The target was a putative restriction endonuclease domain-containing protein from Clostridium, possibly a single domain of it: MTAPKIIFEILSKSTSKIDRGAKYYTYEKYGVLEYNIVDQNGFIVQHTLIDGAYEITNTFKKGDKYISSIFTDLIIDVGFIFSE

The starting design was a minibinder of 76 residues: MKKTIAIDEFPKDAPIPIASGKPYVRINLKKQTITVEDEKNRFTFKAKKPLTEKELYKLVEKPIKEYVKILKALNQ

The two are predicted to dock like this:
């Protein structure tokens, strides 16, 4: 784990529940600092690695600015992601 | 397949792998790369010149938006 990584997994259309695949648990195990689940219904669920396990640290929706929990200058316009 | 593509800006017609598995966008800040991948394909975009962190961050929005757009079209 030599370089910090931030991951966005973009879900196919699914239920309202978060679908966590094998890569989510692999990244948690390998110490990836932030894992974001992007739901096509217009929200992002941010998971941050805290004491070896992911904890949900924020949920962002249209009208919000996504801000990384690791690099606070990493800001994404959520409305832009889901526009058109 | 794995491929690294040098860019000045994120391509309008970037190869976006969704043929198998769940798509991911990964940012490696120290390597200054953005990777789009699925189970079988990985395309890594690296700036032709060193970028500041803010410049790299600006590039990340577009691949995420493109994946959202493609998956919406496929899944309704």
């Amino acid at each position: 784990m030599t370089a910090p990584k931030i991951i966005f997994e973009i879900l196919s259309k699914s239920t309202s529940k978060i679908d966590r695949g094998a890569k989510y648990y692999t990244y948690e195990k390998y110490g990836v600092l932030e894992y974001n689940i992007v739901d096509q219904n217009g929200f992002i669920v941010q998971h941050t690695l805290i004491d070896g396990a992911y904890e949900i640290t924020n949920t962002f929706k249209k009208g919000d600015k996504y801000i990384s929990s690791i690099f606070t200058d990493l800001i994404i316009d959520v409305g832009f992601i889901f526009s058109e | 397949m794995k491929k690294t593509i040098a860019i000045d800006e994120f391509p309008k017609d970037a190869p976006i792998p969704i043929a198998s598995g769940k798509p991911y966008v990964r940012i490696n800040l120290k390597k200054q790369t953005i990777t789009v991948e699925d189970e079988k394909n990985r395309f890594t975009f690296k700036a032709k010149k060193p970028l500041t962190e803010k410049e790299l961050y600006k590039l990340v929005e577009k691949p995420i938006k493109e994946y959202v757009k493609i998956l919406k079209a496929l899944n309704q």

The site centred on a target strand carrying I6, F8 and I10, which initially formed backbone hydrogen bonds with binder I27, V25 and P23, respectively. Beside it, the binder's helix covered a hydrophobic surface that included target F71, L74, I76, F80, I81 and F82. All structures and effects on binding were computed rather than measured. Each variant was made from the baseline, the best design up to that point, and compared with it.

The variant V25->L/K65->M was expected to be a weaker binder. Binder V25 had paired with the backbone of target F8, while helix residue K65 had lain against target F80 and I81 and hydrogen-bonded to S83. Methionine lacks lysine's donor group, a possible cost, but the variant could not be placed reliably and neither edit was kept.

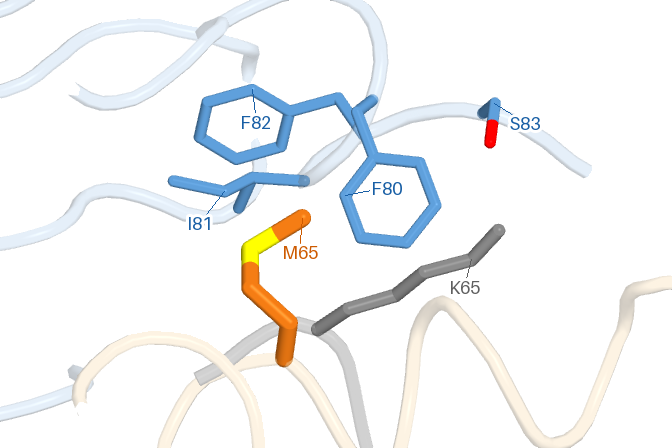
K65->M near target F80, I81, F82 and S83, with the old side chain gray, the new one orange and target residues blue. Throughout, dashed lines are the polar contacts of just the one model drawn; the text counts only contacts that most of the models share.

K54->A/Y67->F, both in the helix, was predicted to be damaging. Binder K54 had only grazed target D73, and binder Y67 had rested on target I10. Phenylalanine preserves the aromatic ring, so these contacts offered no clear explanation, and no dependable complex emerged. The starting design remained the baseline.

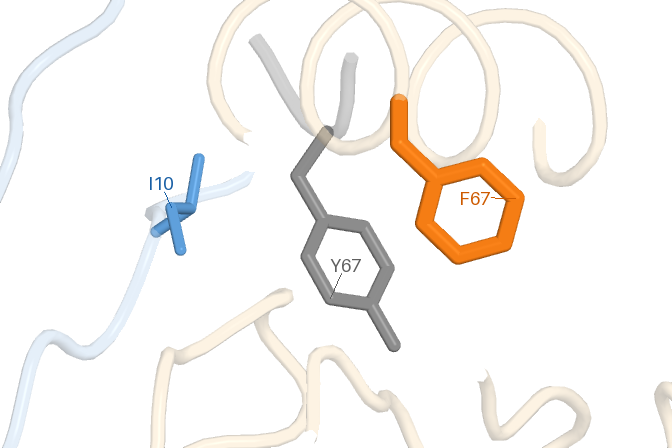
Y67->F beside target I10.

A14->G/P17->V was predicted to be advantageous. Neither original residue had held a steady contact. Now binder G14 brushed target P4 and K5, while V17, in the first strand, met target P4 and formed backbone hydrogen bonds with target I6 and F8. Valine has the backbone NH that proline lacks, which probably helped this strand pair. The binder shifted, its P23 leaving target I10 and its F10 reaching target P4 and Y27. Both edits were carried forward.

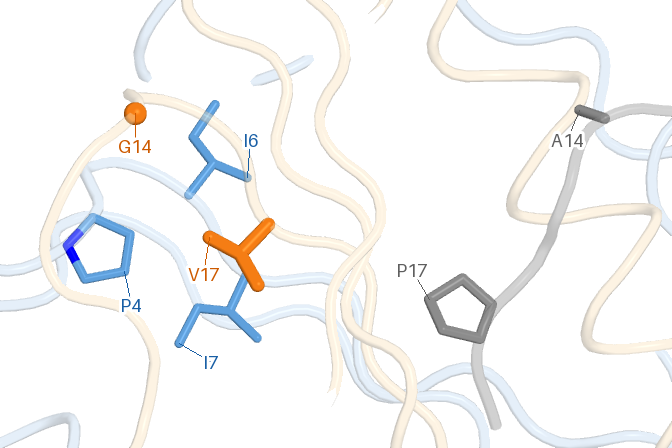
A14->G/P17->V with target P4, I6 and I7, the old binder overlaid on the new pose.

With V17->A/K65->E, the design was expected to be a much weaker binder. Alanine favors strands less than valine does, which may have undermined the pairing with target I6 and F8. Glutamate reversed the charge of a helix residue that had contacted target F80, I81 and S83. No reliable pose was available to check either idea, and the baseline stood.

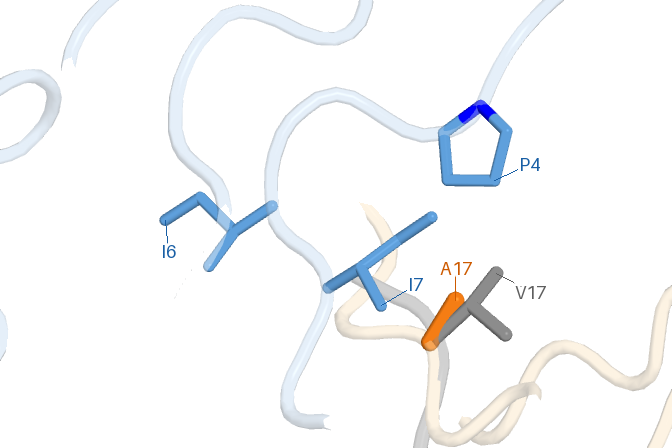
V17->A near target P4, I6 and I7.

P15->E/F45->Y gave what was expected to be a much stronger binder, and it became the baseline. In the first strand, binder E15 retained proline's contacts with target K5 and I6, while position 45, in the fourth strand, had no steady contact before or after. Elsewhere, binder K2 gained target Y25, and binder I5 and F10 gained target T26. Removing proline may have regularized the strand, although the two edits were not separated.

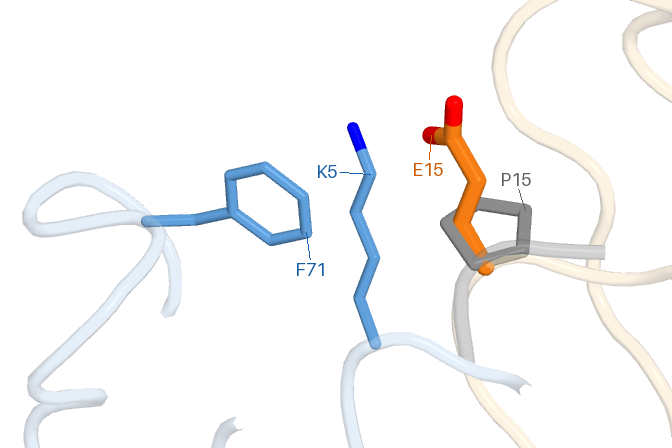
P15->E with target K5 and F71.

The variant K3->A/V60->L was predicted to be severely damaging. Binder loop residue 3 lost its faint contacts around target A22 and T26. In the helix, V60 had touched target F8 and L74, whereas L60 reached only L74. The binder moved and gave up its recent contacts with target Y25 and T26, perhaps because leucine fitted the space poorly. The edits were dropped.

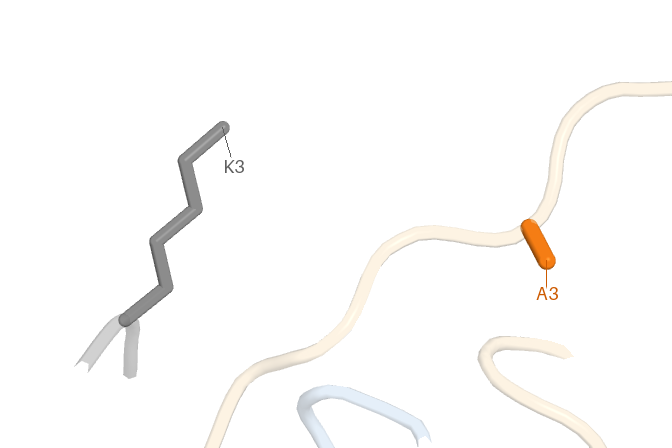
K3->A, with the old binder overlaid on the new pose.

A weaker binder was expected from I18->F/A19->G, both in the first strand. Binder F18 lay against target F8 as isoleucine had, but G19 kept only the F8 half of alanine's backbone pairing with target F8 and I10. Glycine's flexibility may have frayed the strand end. Despite new hydrogen bonds from binder S20 to target E9 and K23, the variant was set aside.

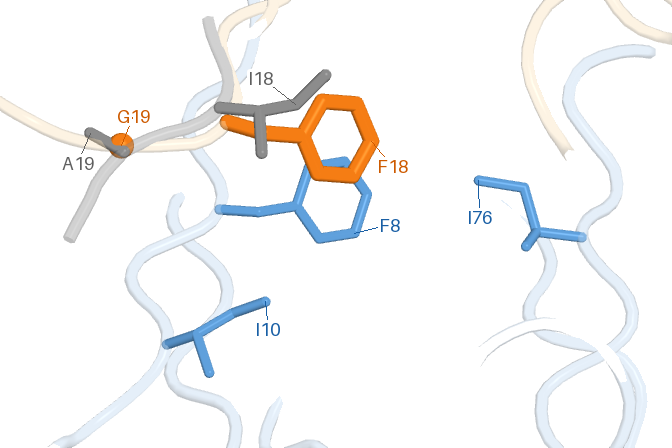
I18->F/A19->G among target F8, I10 and I76.

I64->V/N75->V was predicted to be highly damaging and was not retained. Binder I64 had nestled among target F8, I10 and I81, whereas N75, in the terminal loop, had scarcely reached target K13. Shortening isoleucine could have left a gap in the hydrophobic interface, but the variant had no trustworthy pose to confirm this.

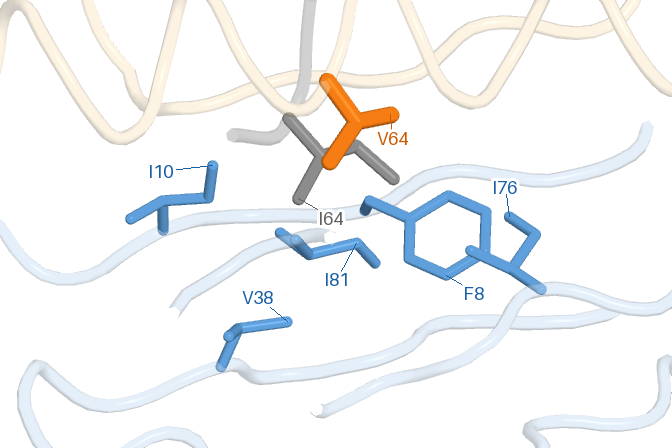
I64->V among target F8, I10, V38, I76 and I81.

The helix edits E61->G/K65->E were expected to yield a far weaker binder. Binder E61 had rested on target I76 and F80, close to where binder K65 met target F80, I81 and S83. Glycine removes side-chain packing and tends to destabilize helices, and glutamate cannot donate hydrogen bonds as lysine does. Either might explain why no convincing complex appeared. The baseline was unchanged.

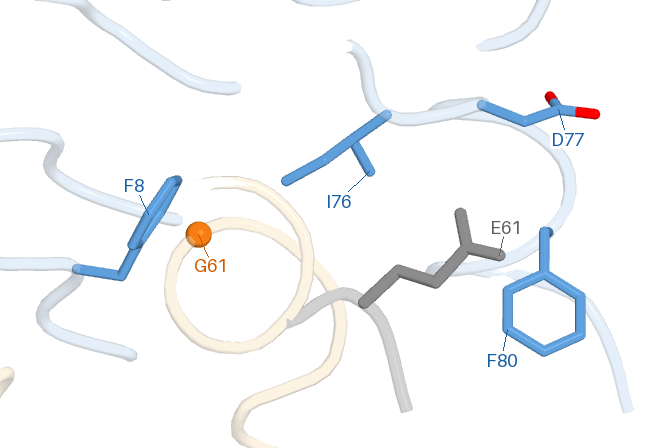
E61->G near target F8, I76, D77 and F80, overlaid on the earlier pose.

T4->S/Y57->L was predicted to be advantageous, and both edits entered the baseline. Binder loop residue 4 lost its marginal contacts with target A22 and T26. In the helix, L57 covered target F71, D73 and L74 just as tyrosine had, possibly with an easier fit. Farther away, binder P11 gained target K5 and V32, and binder G14 formed a backbone hydrogen bond with target P4, while binder K2 and F10 gave up some packing.

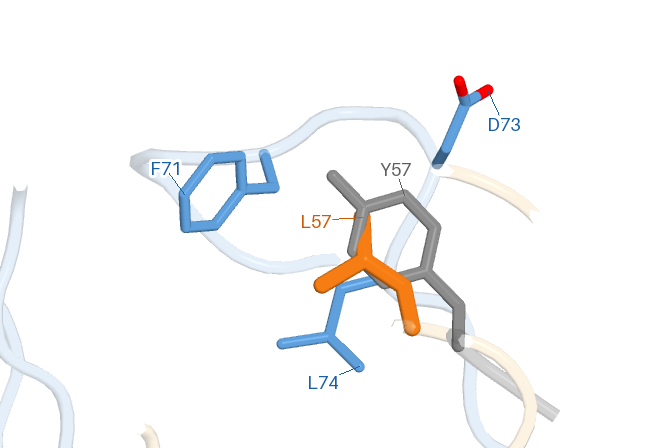
Y57->L against target F71, D73 and L74.

For K2->L/E15->P, the expectation was a much weaker binder. Binder loop position 2 had no steady contact in either form. At position 15, backbone pairing switched from target I6 to K5, and the contacts just acquired by binder P11 and G14 disappeared. Together with the earlier change in the opposite direction, this suggested that proline suited the strand poorly. Neither edit was adopted.

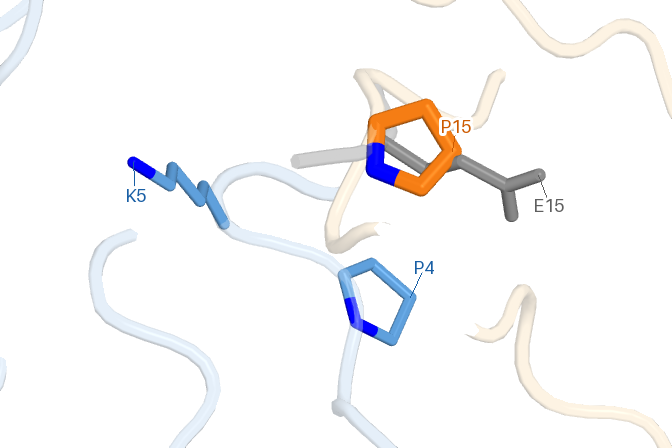
E15->P beside target P4 and K5.

I16->V/I18->M, in the first strand, was predicted to be strongly damaging. Binder V16 kept target I6 and F8 and added F71, while residue 18 moved from target F8 to I10. Binder P11 and G14 again lost their hold on target K5, V32 and P4. Side-chain shape seemed to matter here as well as hydrophobicity, and both isoleucines stayed.

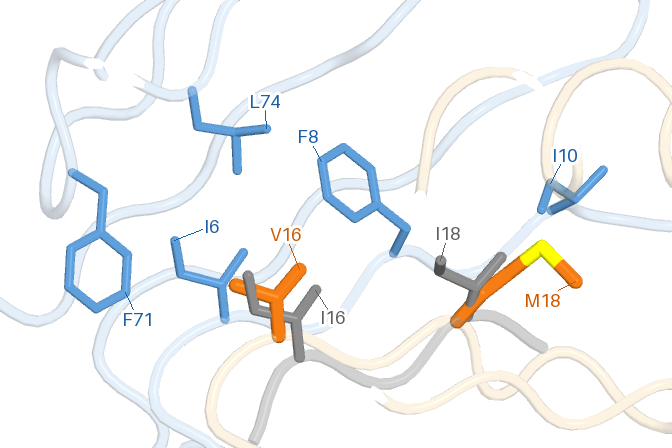
I16->V/I18->M with target I6, F8, I10, F71 and L74.

The variant K65->R/L71->V was expected to be a weaker binder. In the helix, R65 preserved most of lysine's contacts, exchanging a bond to the backbone of target S83 for one to E84. Binder V71 kept target S12 and Q40 and added I10. These local changes explained little, and the cost may have lain in the distant loop, where binder P11 and G14 lost contacts. The baseline held.

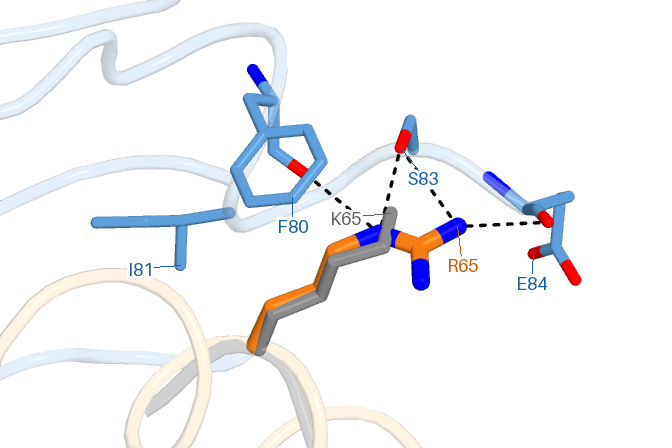
K65->R near target F80, I81, S83 and E84.

The loop edits E9->F/K30->R were predicted to be very damaging. Binder E9 had formed a salt bridge with target K23, but F9 lay against target I6 and F71 in a shifted pose. Binder R30 lost lysine's contact with target A3. Replacing a charged anchor with an aromatic ring may have encouraged the rearrangement. Although binder K2 found salt bridges to target E9 and D19, the variant was discarded.

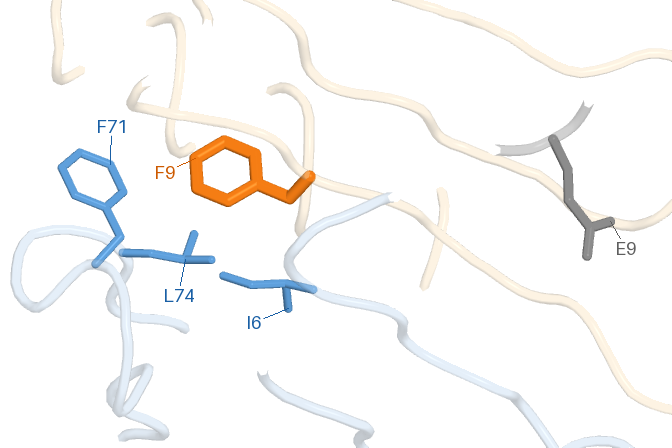
E9->F with target I6, F71 and L74, the old binder overlaid on the new pose.

E53->Y/Q76->E was expected to make a weaker binder and was not carried forward. Helix residue E53 had leaned on target F71, whereas the bulkier tyrosine only skimmed target F71 and D73. The binder's last residue kept its bonds to target K13 and Q40, presumably because they used its backbone. Looser helix packing may have contributed, as may the loss of binder loop contacts with target V32 and P4.

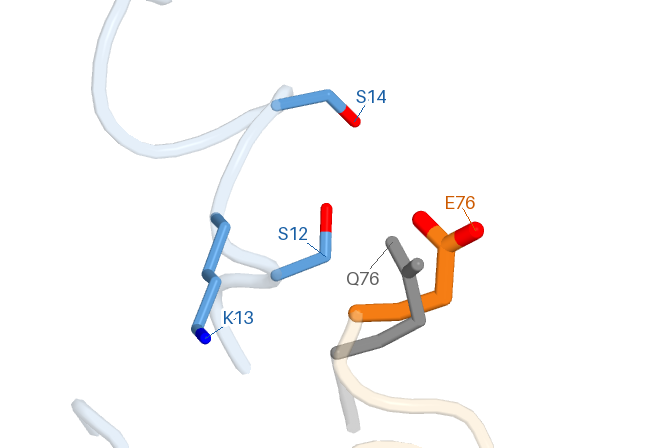
Q76->E beside target S12, K13 and S14.

A far weaker binder was expected from K3->N/V60->Y. Binder K3 had made only glancing contact with target D19, while binder V60 had sat against target F8 and L74. Tyrosine was plausibly too large for that space, although the variant's placement was too uncertain to show it. The baseline was kept.

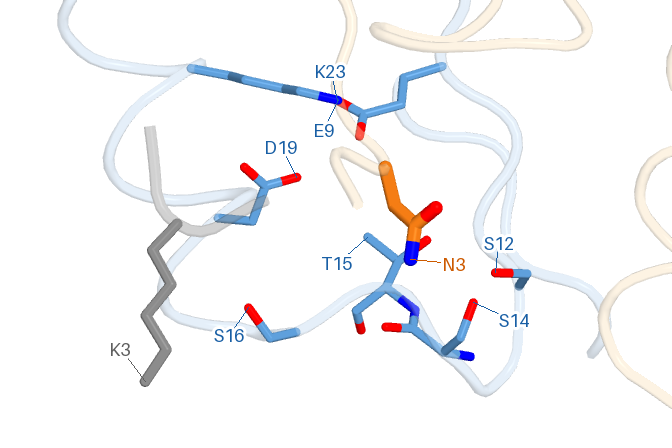
K3->N near target E9, S12, D19 and K23, overlaid on the earlier pose.

P11->G/V60->N was predicted to be severely damaging. Binder P11 had fitted against target K5, I7 and V32, and glycine would remove that ring and loosen the loop. Asparagine at binder position 60 would bring a polar amide to hydrophobic target F8 and L74. Both explanations remained inferences, since no reliable pose was found, and neither edit was kept.

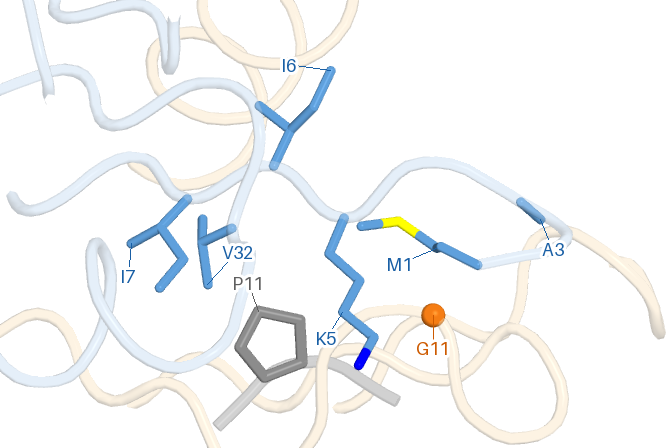
P11->G near target A3, K5, I7 and V32, overlaid on the earlier pose.

The best design overall carried T4->S/A14->G/P15->E/P17->V/F45->Y/Y57->L and was expected to be a much stronger binder than the start, with a confidently predicted interface. Its sequence was: MKKSIAIDEFPKDGEIVIASGKPYVRINLKKQTITVEDEKNRFTYKAKKPLTEKELLKLVEKPIKEYVKILKALNQ

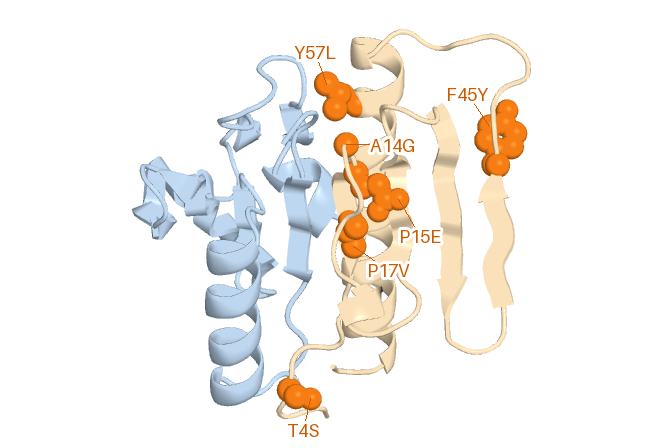
The whole final complex, with the target pale blue, the binder pale orange and side chains that differ from the start as orange spheres.

Against this target, the predictions favored a proline-free strand at binder positions 15 to 19, paired with the backbone of target I6, F8 and I10. Its preferred form had β-branched I16, V17 and I18, followed by alanine rather than glycine. In the preceding binder loop, they favored acidic E9 opposite target K23, the nonpolar rings of F10 and P11 around target V32, and G14 bonded to target P4.

Along the binder's helix, the predictions favored aliphatic side chains of particular sizes: L57 on target F71 and L74, V60 on target F8 and L74, and I64 on target F8 and I81. Binder E61 and K65 added long side chains that both packed and hydrogen-bonded around target F80. Every variant with a larger or polar residue at binder position 60, or without lysine at 65, was predicted to bind more weakly. Those changes were the clearest ones to avoid, along with proline in the pairing strand. Because the edits came in pairs, each single-position preference remained an inference.